Substitutions in a nanobody modelled against a bacterial Rieske domain-containing protein

The target, a bacterial Rieske domain-containing protein: MSDWILIDCDLDDLQLNGKVLKFKNKTIALFKDDKNLMAFGNRCPHRGGSIGNGTLKNGIISCPWHNWKFDSKTGKAIENEIHCLKTYPIEKRNDGVYIKLK

The starting nanobody, numbered sequentially along its chain: QVQLVESGGGLVQAGGSLRLSCAASGYISSISEMGWFRQAPGKEREGVAAMRLSDGSTLYADSVKGRFTISRDKGKNTVYLQMDSLKPEDTATYYCAALVEESDGSVITQWGQGTQVTVSS

The predicted pose of the binder on its target:
């Protein structure tokens, strides 16, 4: 169970917009569709935009700063698939929701 | 820490103009971009205009191109949004935003408190 961290925030207010979580040495963009939670590195590979302030619609994450779009399943940029958001595992447990940062 | 203060919102008739201002203070050397976002009731917050402070390059939402202009003062601590040919669809709370880059490479968005723009027909 190394490196799993409890997400200590209200996840019920996630809707079309994401949420930015700050951990000691990382910022994480968190999104939700229907019943799936997804976590990505918050820094957009395009020009450094803050992804978690964007939206998730129909499987597409949109960075609000520079309009790059990403596939929510893979993290790959639709504009240029060489670029990809780093993804982080999410695990629902009896006592809460956990993220693995390593 | 970065703080942002917007001003210039108000009520205006369709076809009119407004100029928004956003003054940044605090640890402003960490800001890589400044921009404007807007949110109407019941809608998602959307980007309107952004400027990279290092070279002044700009980007606009398609819905405002040709009508809105982002600009800055020489000190680069204040950005403006000139809004011309305003439409009722532009009615929203407008937020100044700063893209803050931290030393570990992480990024966050710092938001202002918002200023209301209402365009009546």
């Amino acid at each position: 169970m190394s490196d799993w961290i409890l997400i200590d925030c209200d996840l019920d207010d996630l809707q079309l917009n994401g949420k930015v979580l700050k951990f000691k040495n990382k910022t994480i963009a968190l999104f939700k569709d229907d019943k799936n939670l997804m976590a990505f590195g918050n820094r957009c590979p395009h020009r450094g935009g803050s992804i978690g302030n964007g939206t998730l619609k129909n499987g597409i994450i949109s960075c609000p700063w520079h309009n790059w779009k990403f596939d929510s399943k893979t993290g790959k940029a639709i504009e240029n698939e060489i670029h990809c958001l780093k993804t982080y595992p999410i695990e629902k447990r009896n006592d809460g929701v956990y993220i693995k940062l390593k | 820490q970065v703080q942002l203060v917007e001003s210039g919102g108000g009520l205006v008739q369709a076809g009119g103009s407004l100029r928004l201002s956003c003054a940044a203070s605090g640890y402003i050397s960490s800001i890589s971009e400044m921009g404007w976002f807007r949110q109407a009731p019941g809608k998602e917050r959307e980007g309107v205009a952004a400027m990279r402070l290092s070279d002044g390059s700009t980007l606009y939402a398609d819905s405002v191109k040709g009508r809105f202009t982002i600009s800055r003062d020489k000190g680069k601590n204040t950005v403006y949004l000139q809004m011309d040919s305003l439409k009722p669809e532009d009615t929203a709370t407008y937020y100044c935003a700063a893209l803050v880059e931290e030393s570990d490479g992480s990024v966050i968005t710092q938001w202002g408190q918002g200023t209301q723009v209402t365009v009546s027909s």

Every structure here was computed, and every statement about binding was inferred from those models, not measured.

1. The first mutant had proline in place of Ala97 and leucine in place of Val107, both in CDR3. Ala97 had rested on the target's Trp65, while Val107 had touched target Asn42, Arg43 and Ser50. The calculation disfavored the pair. No reliable binding geometry emerged, and neither substitution could be blamed alone.

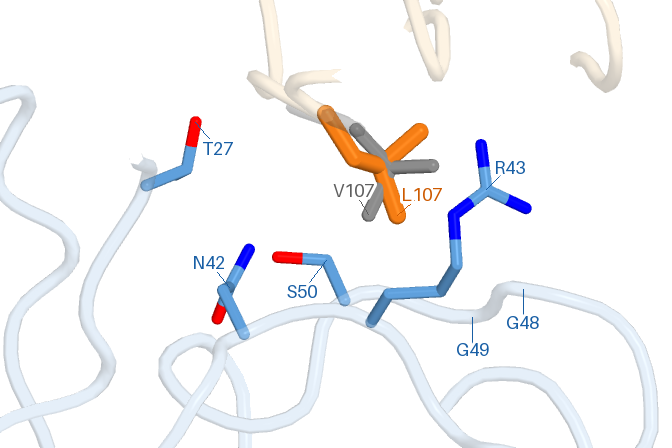
Leucine in place of Val107 near target Asn42, Arg43 and Ser50, with the old side chain gray, the new one orange and the target blue. Only one of the repeated predictions is pictured each time, with dashes for its possible hydrogen bonds; a bond that most other predictions lack is treated as absent in the text.

2. Next came threonine in place of Ile28, a CDR1 residue with no lasting target contact. This was predicted to be harmless but no help. Threonine also stayed clear of the target, and although binder Glu33 gained a salt bridge to target Arg47, the starting design remained the baseline.

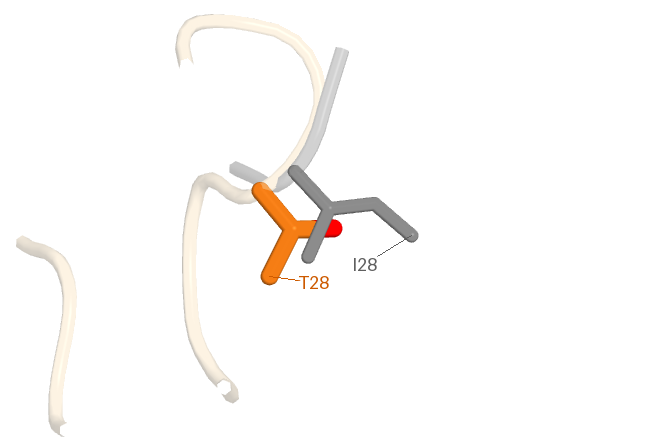
Threonine in place of Ile28, with no target residue close enough to draw.

3. This mutant combined tyrosine in place of Leu59, which lay against target His66 from CDR2, with asparagine in place of Val107, beside target Asn42, Arg43 and Ser50. It was predicted to bind more tightly and became the baseline. Tyr59 covered both Trp65 and His66, and Asn107 hydrogen-bonded to Thr27, Asn42 and the backbone of Gly48 and Gly49. Binder Glu33 also paired with Arg47. Either broader aromatic packing or the new polar network could have contributed.

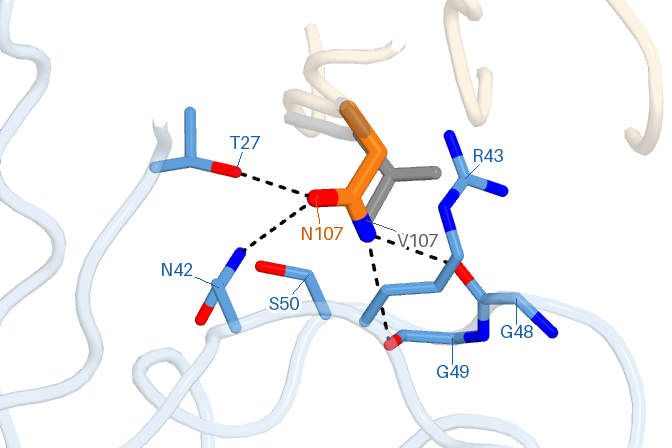
Asparagine in place of Val107, with target Thr27, Asn42, Arg43, Gly48 and Gly49.

4. In CDR3, histidine went in place of Gly105 and isoleucine in place of Thr109. The glycine's backbone had bonded to target Arg43, and the threonine had hydrogen-bonded to target Asn53 and Trp65. The result was a predicted loss. His105 met Lys26 and the Thr27 backbone, while Ile109 packed against Ser50, Asn53 and Trp65 without hydrogen bonds. Losing the hydroxyl was a plausible cause, though it was not tested alone.

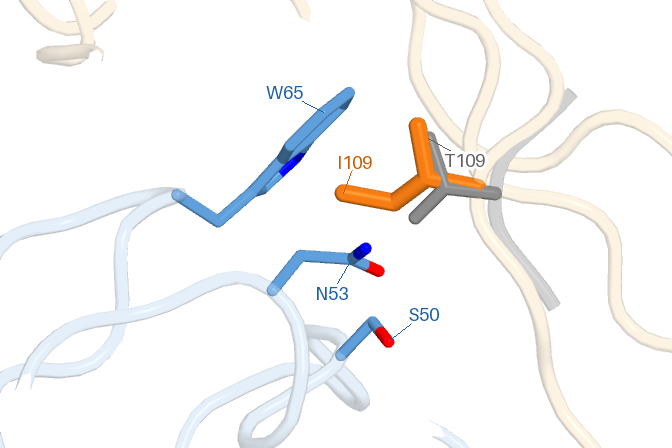
Isoleucine in place of Thr109, with target Ser50, Asn53 and Trp65.

5. Glutamine in place of Asn107 lengthened the amide side chain that linked target Thr27, Asn42, Gly48 and Gly49. It was predicted to impair binding. Gln107 still reached Arg43, Gly48 and, through its own backbone, Asn42, but the other hydrogen bonds disappeared. One extra carbon probably put the amide out of register with its partners.

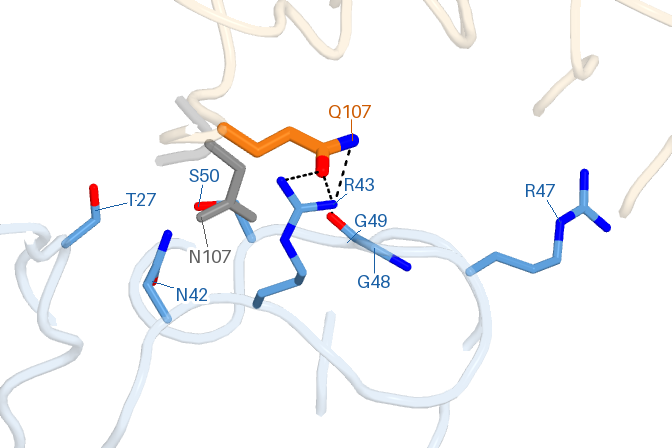
Glutamine in place of Asn107, with target Thr27, Asn42, Gly48 and Gly49.

6. Aspartate in place of Gly105 added a charge where only the backbone had bonded to target Arg43. The calculation favored it, and it joined the baseline. Asp105 formed a salt bridge with target Lys26, packed against it, and made backbone hydrogen bonds to Thr27. Together these probably anchored CDR3 to that target strand.

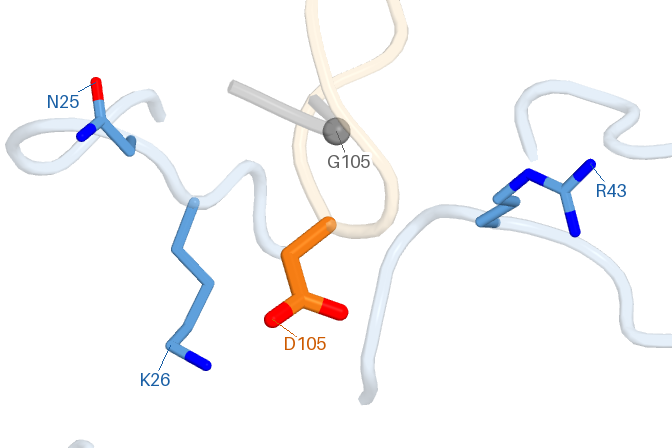
Aspartate in place of Gly105, with target Asn25, Lys26 and Arg43.

7. In CDR2, tyrosine went in place of Arg52, whose positive charge sat close to that of target Arg47. Predicted binding was essentially unchanged. Tyr52 lay against Arg47, which traded its salt bridge with binder Glu33 for one with binder Asp55. The like charges had apparently cost little, and Arg52 stayed.

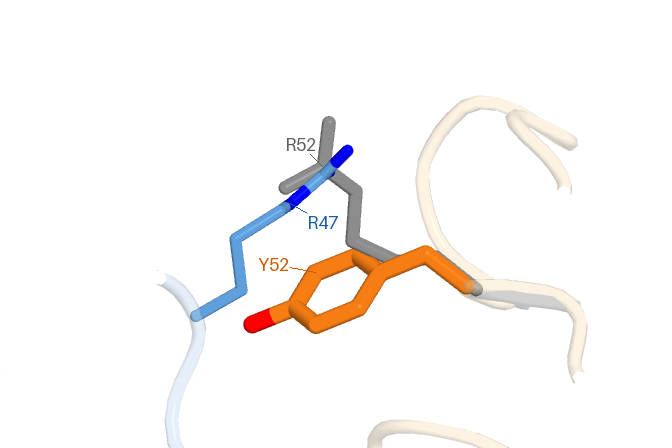
Tyrosine in place of Arg52, with target Arg47.

8. Isoleucine in place of Ser57 altered a CDR2 residue that only grazed target Arg47. The calculation was indifferent. Isoleucine made equally slight contact, so the larger side chain seemed to find nothing to grip, and the serine was kept.

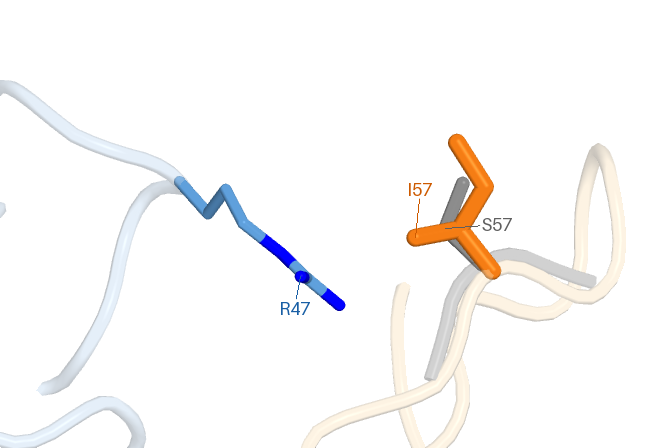
Isoleucine in place of Ser57, with target Arg47.

9. Then came aspartate in place of Ala97, whose methyl group rested on target Trp65. This was strongly disfavored by the calculation, and the nanobody had no dependable placement on the target. A likely reason was the cost of burying a larger, charged group against the indole ring.

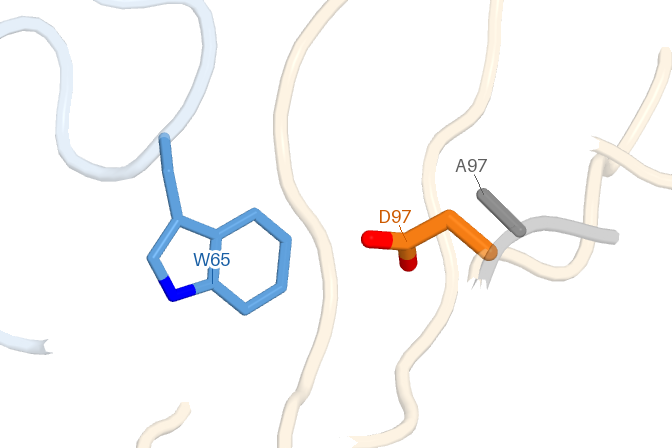
Aspartate in place of Ala97, with target Trp65.

10. Glutamine in place of Asp105 removed the charge that paired with target Lys26. The substitution was predicted to be harmless. Gln105 hydrogen-bonded to Lys26 and preserved the packing and the backbone bonds to Thr27, suggesting that these mattered more than the charge itself. With nothing gained, aspartate remained.

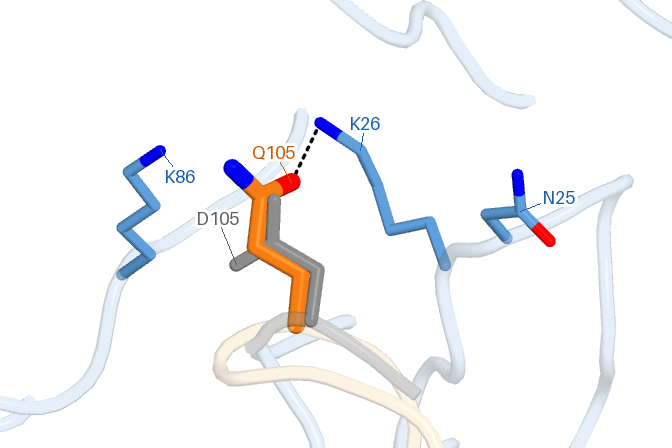
Glutamine in place of Asp105, with target Asn25, Lys26 and Lys86.

11. Leucine in place of Tyr59 restored the original residue where the ring had covered target Trp65 and His66. This mutant was predicted to bind more weakly. Leucine reached only His66. The reversal showed that tyrosine contributed in its own right, probably through its broader aromatic surface.

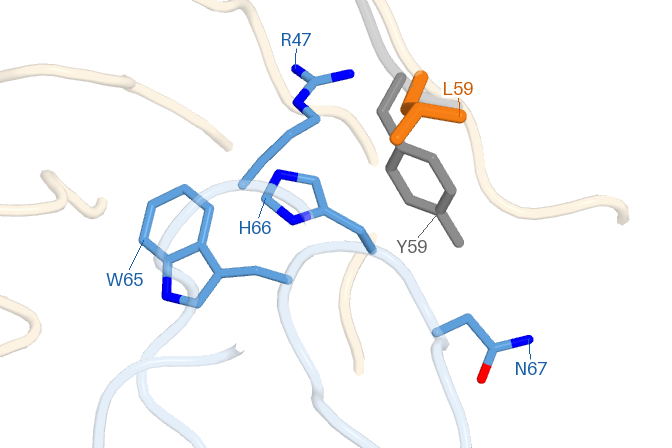
Leucine in place of Tyr59, with target Trp65 and His66.

12. Leucine in place of Tyr59, over target Trp65 and His66, was now paired with aspartate in place of Thr109, which had bonded to target Asn53 and Trp65. The pair was predicted to be harmful. Asp109 kept those hydrogen bonds and added one to Ser50, but Leu59 again missed Trp65, as did binder Ala50. Binder Asp105 gained a salt bridge to Lys86 and loosened its hold on Lys26 and Thr27. Since Leu59 alone gave a predicted loss, the aspartate's effect remained unclear.

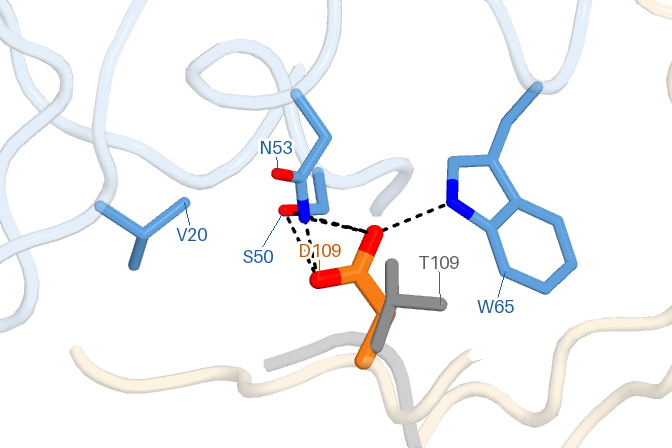
Aspartate in place of Thr109, with target Ser50, Asn53 and Trp65.

13. This mutant carried asparagine in place of Asp105, which held target Lys26 and Thr27, and leucine in place of Asn107, which bonded to target Thr27, Asn42, Gly48 and Gly49. A large predicted loss followed. Asn105 merely brushed Arg43, while Leu107 packed on Arg43 and Gly48 and kept only a backbone bond to Asn42. Leucine's lack of polar groups may have undone both anchors, but the two substitutions were not separated.

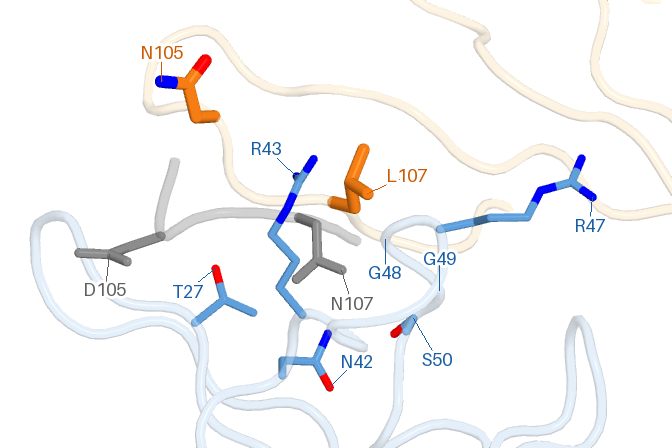
Leucine in place of Asn107 and asparagine in place of Asp105, with target Thr27, Asn42, Arg43, Gly48 and Gly49.

14. Glycine in place of Leu99 removed a CDR3 side chain that lay across target Gly48, Gly49 and Trp65. The calculation disfavored it. Only a faint contact with Trp65 survived, so the leucine had probably been filling space beside the ring.

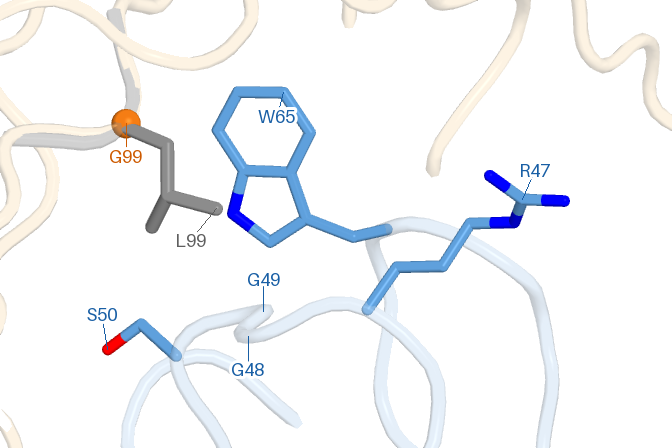
Glycine in place of Leu99, with target Gly48, Gly49 and Trp65.

15. Aspartate went in place of Ser106, a CDR3 residue in light contact with target Lys22, Asn25, Lys26 and Thr27. It was predicted to impair binding. Asp106 packed against Asn25 and formed a salt bridge to Lys22, but binder Glu102 lost its own bridge to that lysine. One ion pair had replaced another, perhaps at a cost to the loop's fit.

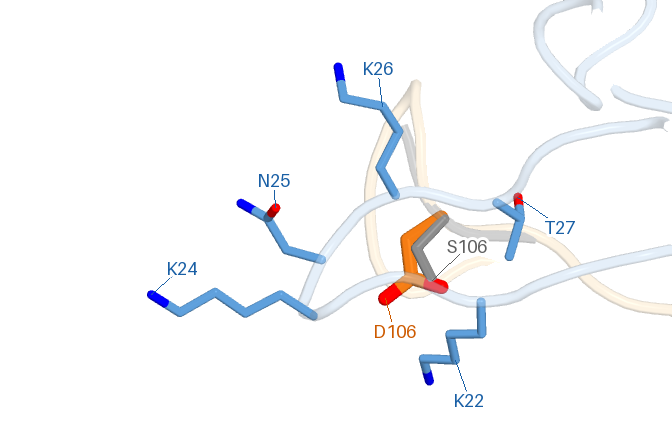
Aspartate in place of Ser106, with target Lys22, Asn25, Lys26 and Thr27.

16. Serine in place of Gly35 added a small side chain where CDR1 just reached target Trp65. This mutant was predicted to bind far more weakly. Ser35 pressed on Trp65 and binder Ala50 lost contact with the ring. Binder Ser57 gained a bond to Arg47, but Glu33 lost its bridge there and Asp105 its packing on Lys26. The glycine had probably left room that the tryptophan needed.

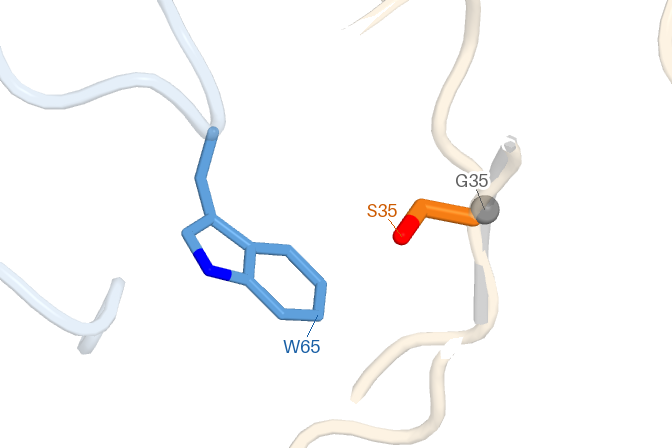
Serine in place of Gly35, with target Trp65.

17. Glycine in place of Arg52 removed the side chain beside target Arg47 altogether. The calculation showed no real difference, and the baseline stood. Gly52 made no lasting contact, while binder Ser57 hydrogen-bonded to Arg47. With arginine, tyrosine and glycine all comparable, this position seemed to matter little.

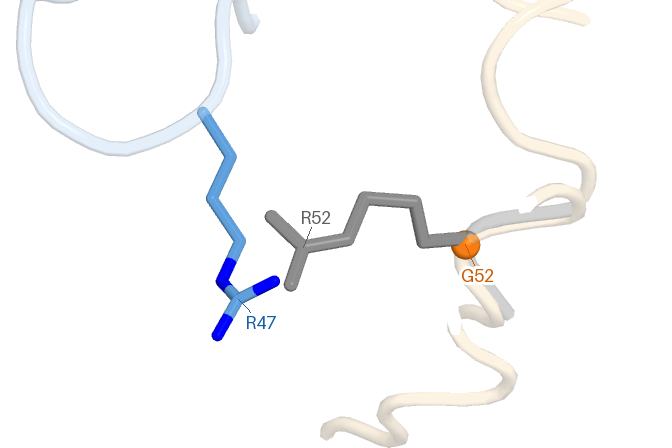
Glycine in place of Arg52, with target Arg47.

18. Tyrosine went in place of Ser32, a CDR1 residue with no steady hold on the target. It gave a predicted gain and entered the baseline. Tyr32 packed on target Gly48 and hydrogen-bonded to its backbone. The backbone of binder Thr58 also bonded to Arg47, and binder Leu99 picked up Ser50. Tyrosine apparently spanned a gap too wide for serine.

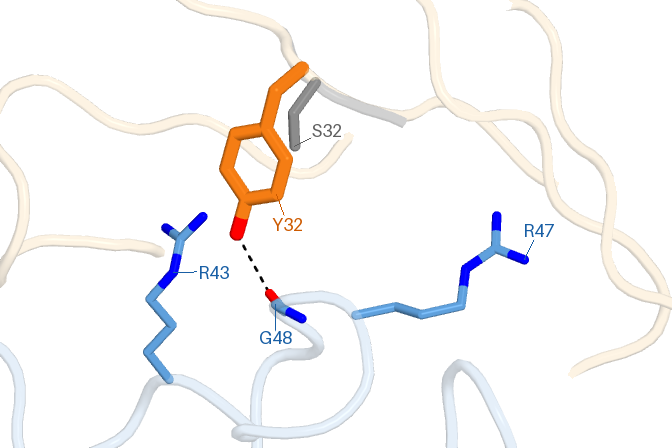
Tyrosine in place of Ser32, with target Arg43, Arg47 and Gly48.

19. Glycine in place of Ser106 removed the side chain that skimmed target Lys22, Asn25, Lys26 and Thr27. It was predicted to be very harmful. Gly106 lightly touched Thr27, Asn42 and Arg43, binder Ser103 moved onto Asn25 and Thr27, and binder Tyr32 lost Gly48. Since aspartate had also been disfavored here, serine may have supported the loop's shape in a way its few contacts did not reveal.

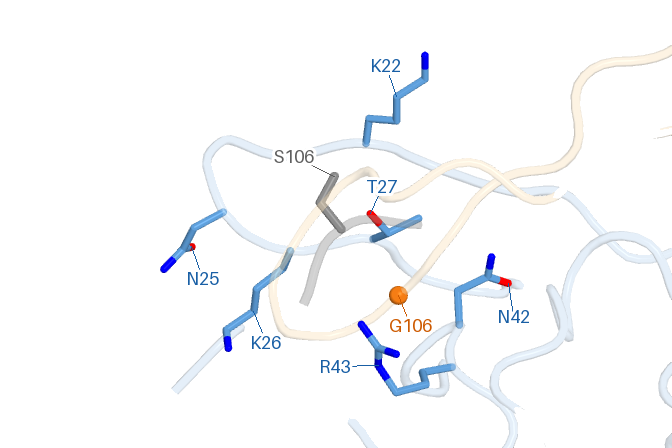
Glycine in place of Ser106, with target Lys22, Asn25, Lys26, Thr27, Asn42 and Arg43.

The best design was mutant 18, carrying Tyr32, Tyr59, Asp105 and Asn107. The calculation favored it strongly over the start, although its modelled interface was only moderately confident.

Its sequence: QVQLVESGGGLVQAGGSLRLSCAASGYISSIYEMGWFRQAPGKEREGVAAMRLSDGSTYYADSVKGRFTISRDKGKNTVYLQMDSLKPEDTATYYCAALVEESDDSNITQWGQGTQVTVSS

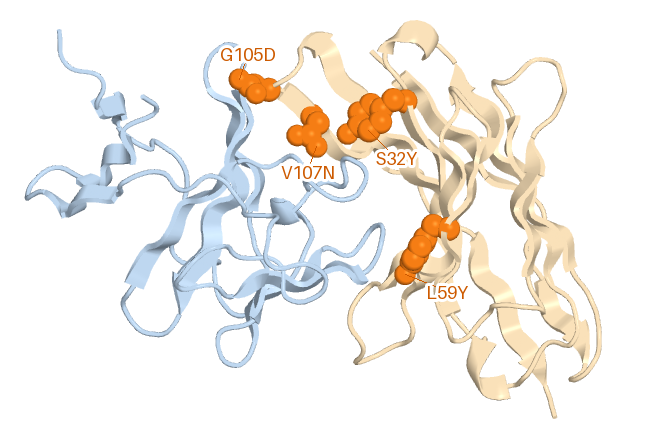
The final complex, with the target pale blue, the nanobody pale orange and the side chains that differ from the start as orange spheres.

The predictions favored a close, uncrowded fit around target Trp65: glycine at binder position 35, alanine at 97 and a hydrophobic leucine at 99. They preferred tyrosine at 59, against His66, and at 32, reaching the Gly48 backbone. Thr109 bonded to Asn53 and Trp65, but was never changed alone. Binder Phe37 and Ala50 also packed on Trp65, and Glu33, Glu44 and Glu101 paired with target Arg47, Lys57 and Arg43, all without being tested.

Along target Lys26, Thr27 and Asn42, the predictions favored precisely placed hydrogen bonds: aspartate or glutamine at binder position 105, serine at 106 and asparagine's short amide at 107. Positions 28, 52 and 57 tolerated what was tried. The substitutions to avoid, by these calculations, were added bulk or charge against Trp65, smaller side chains at 59 or 99, a longer amide at 107, and glycine or aspartate at 106.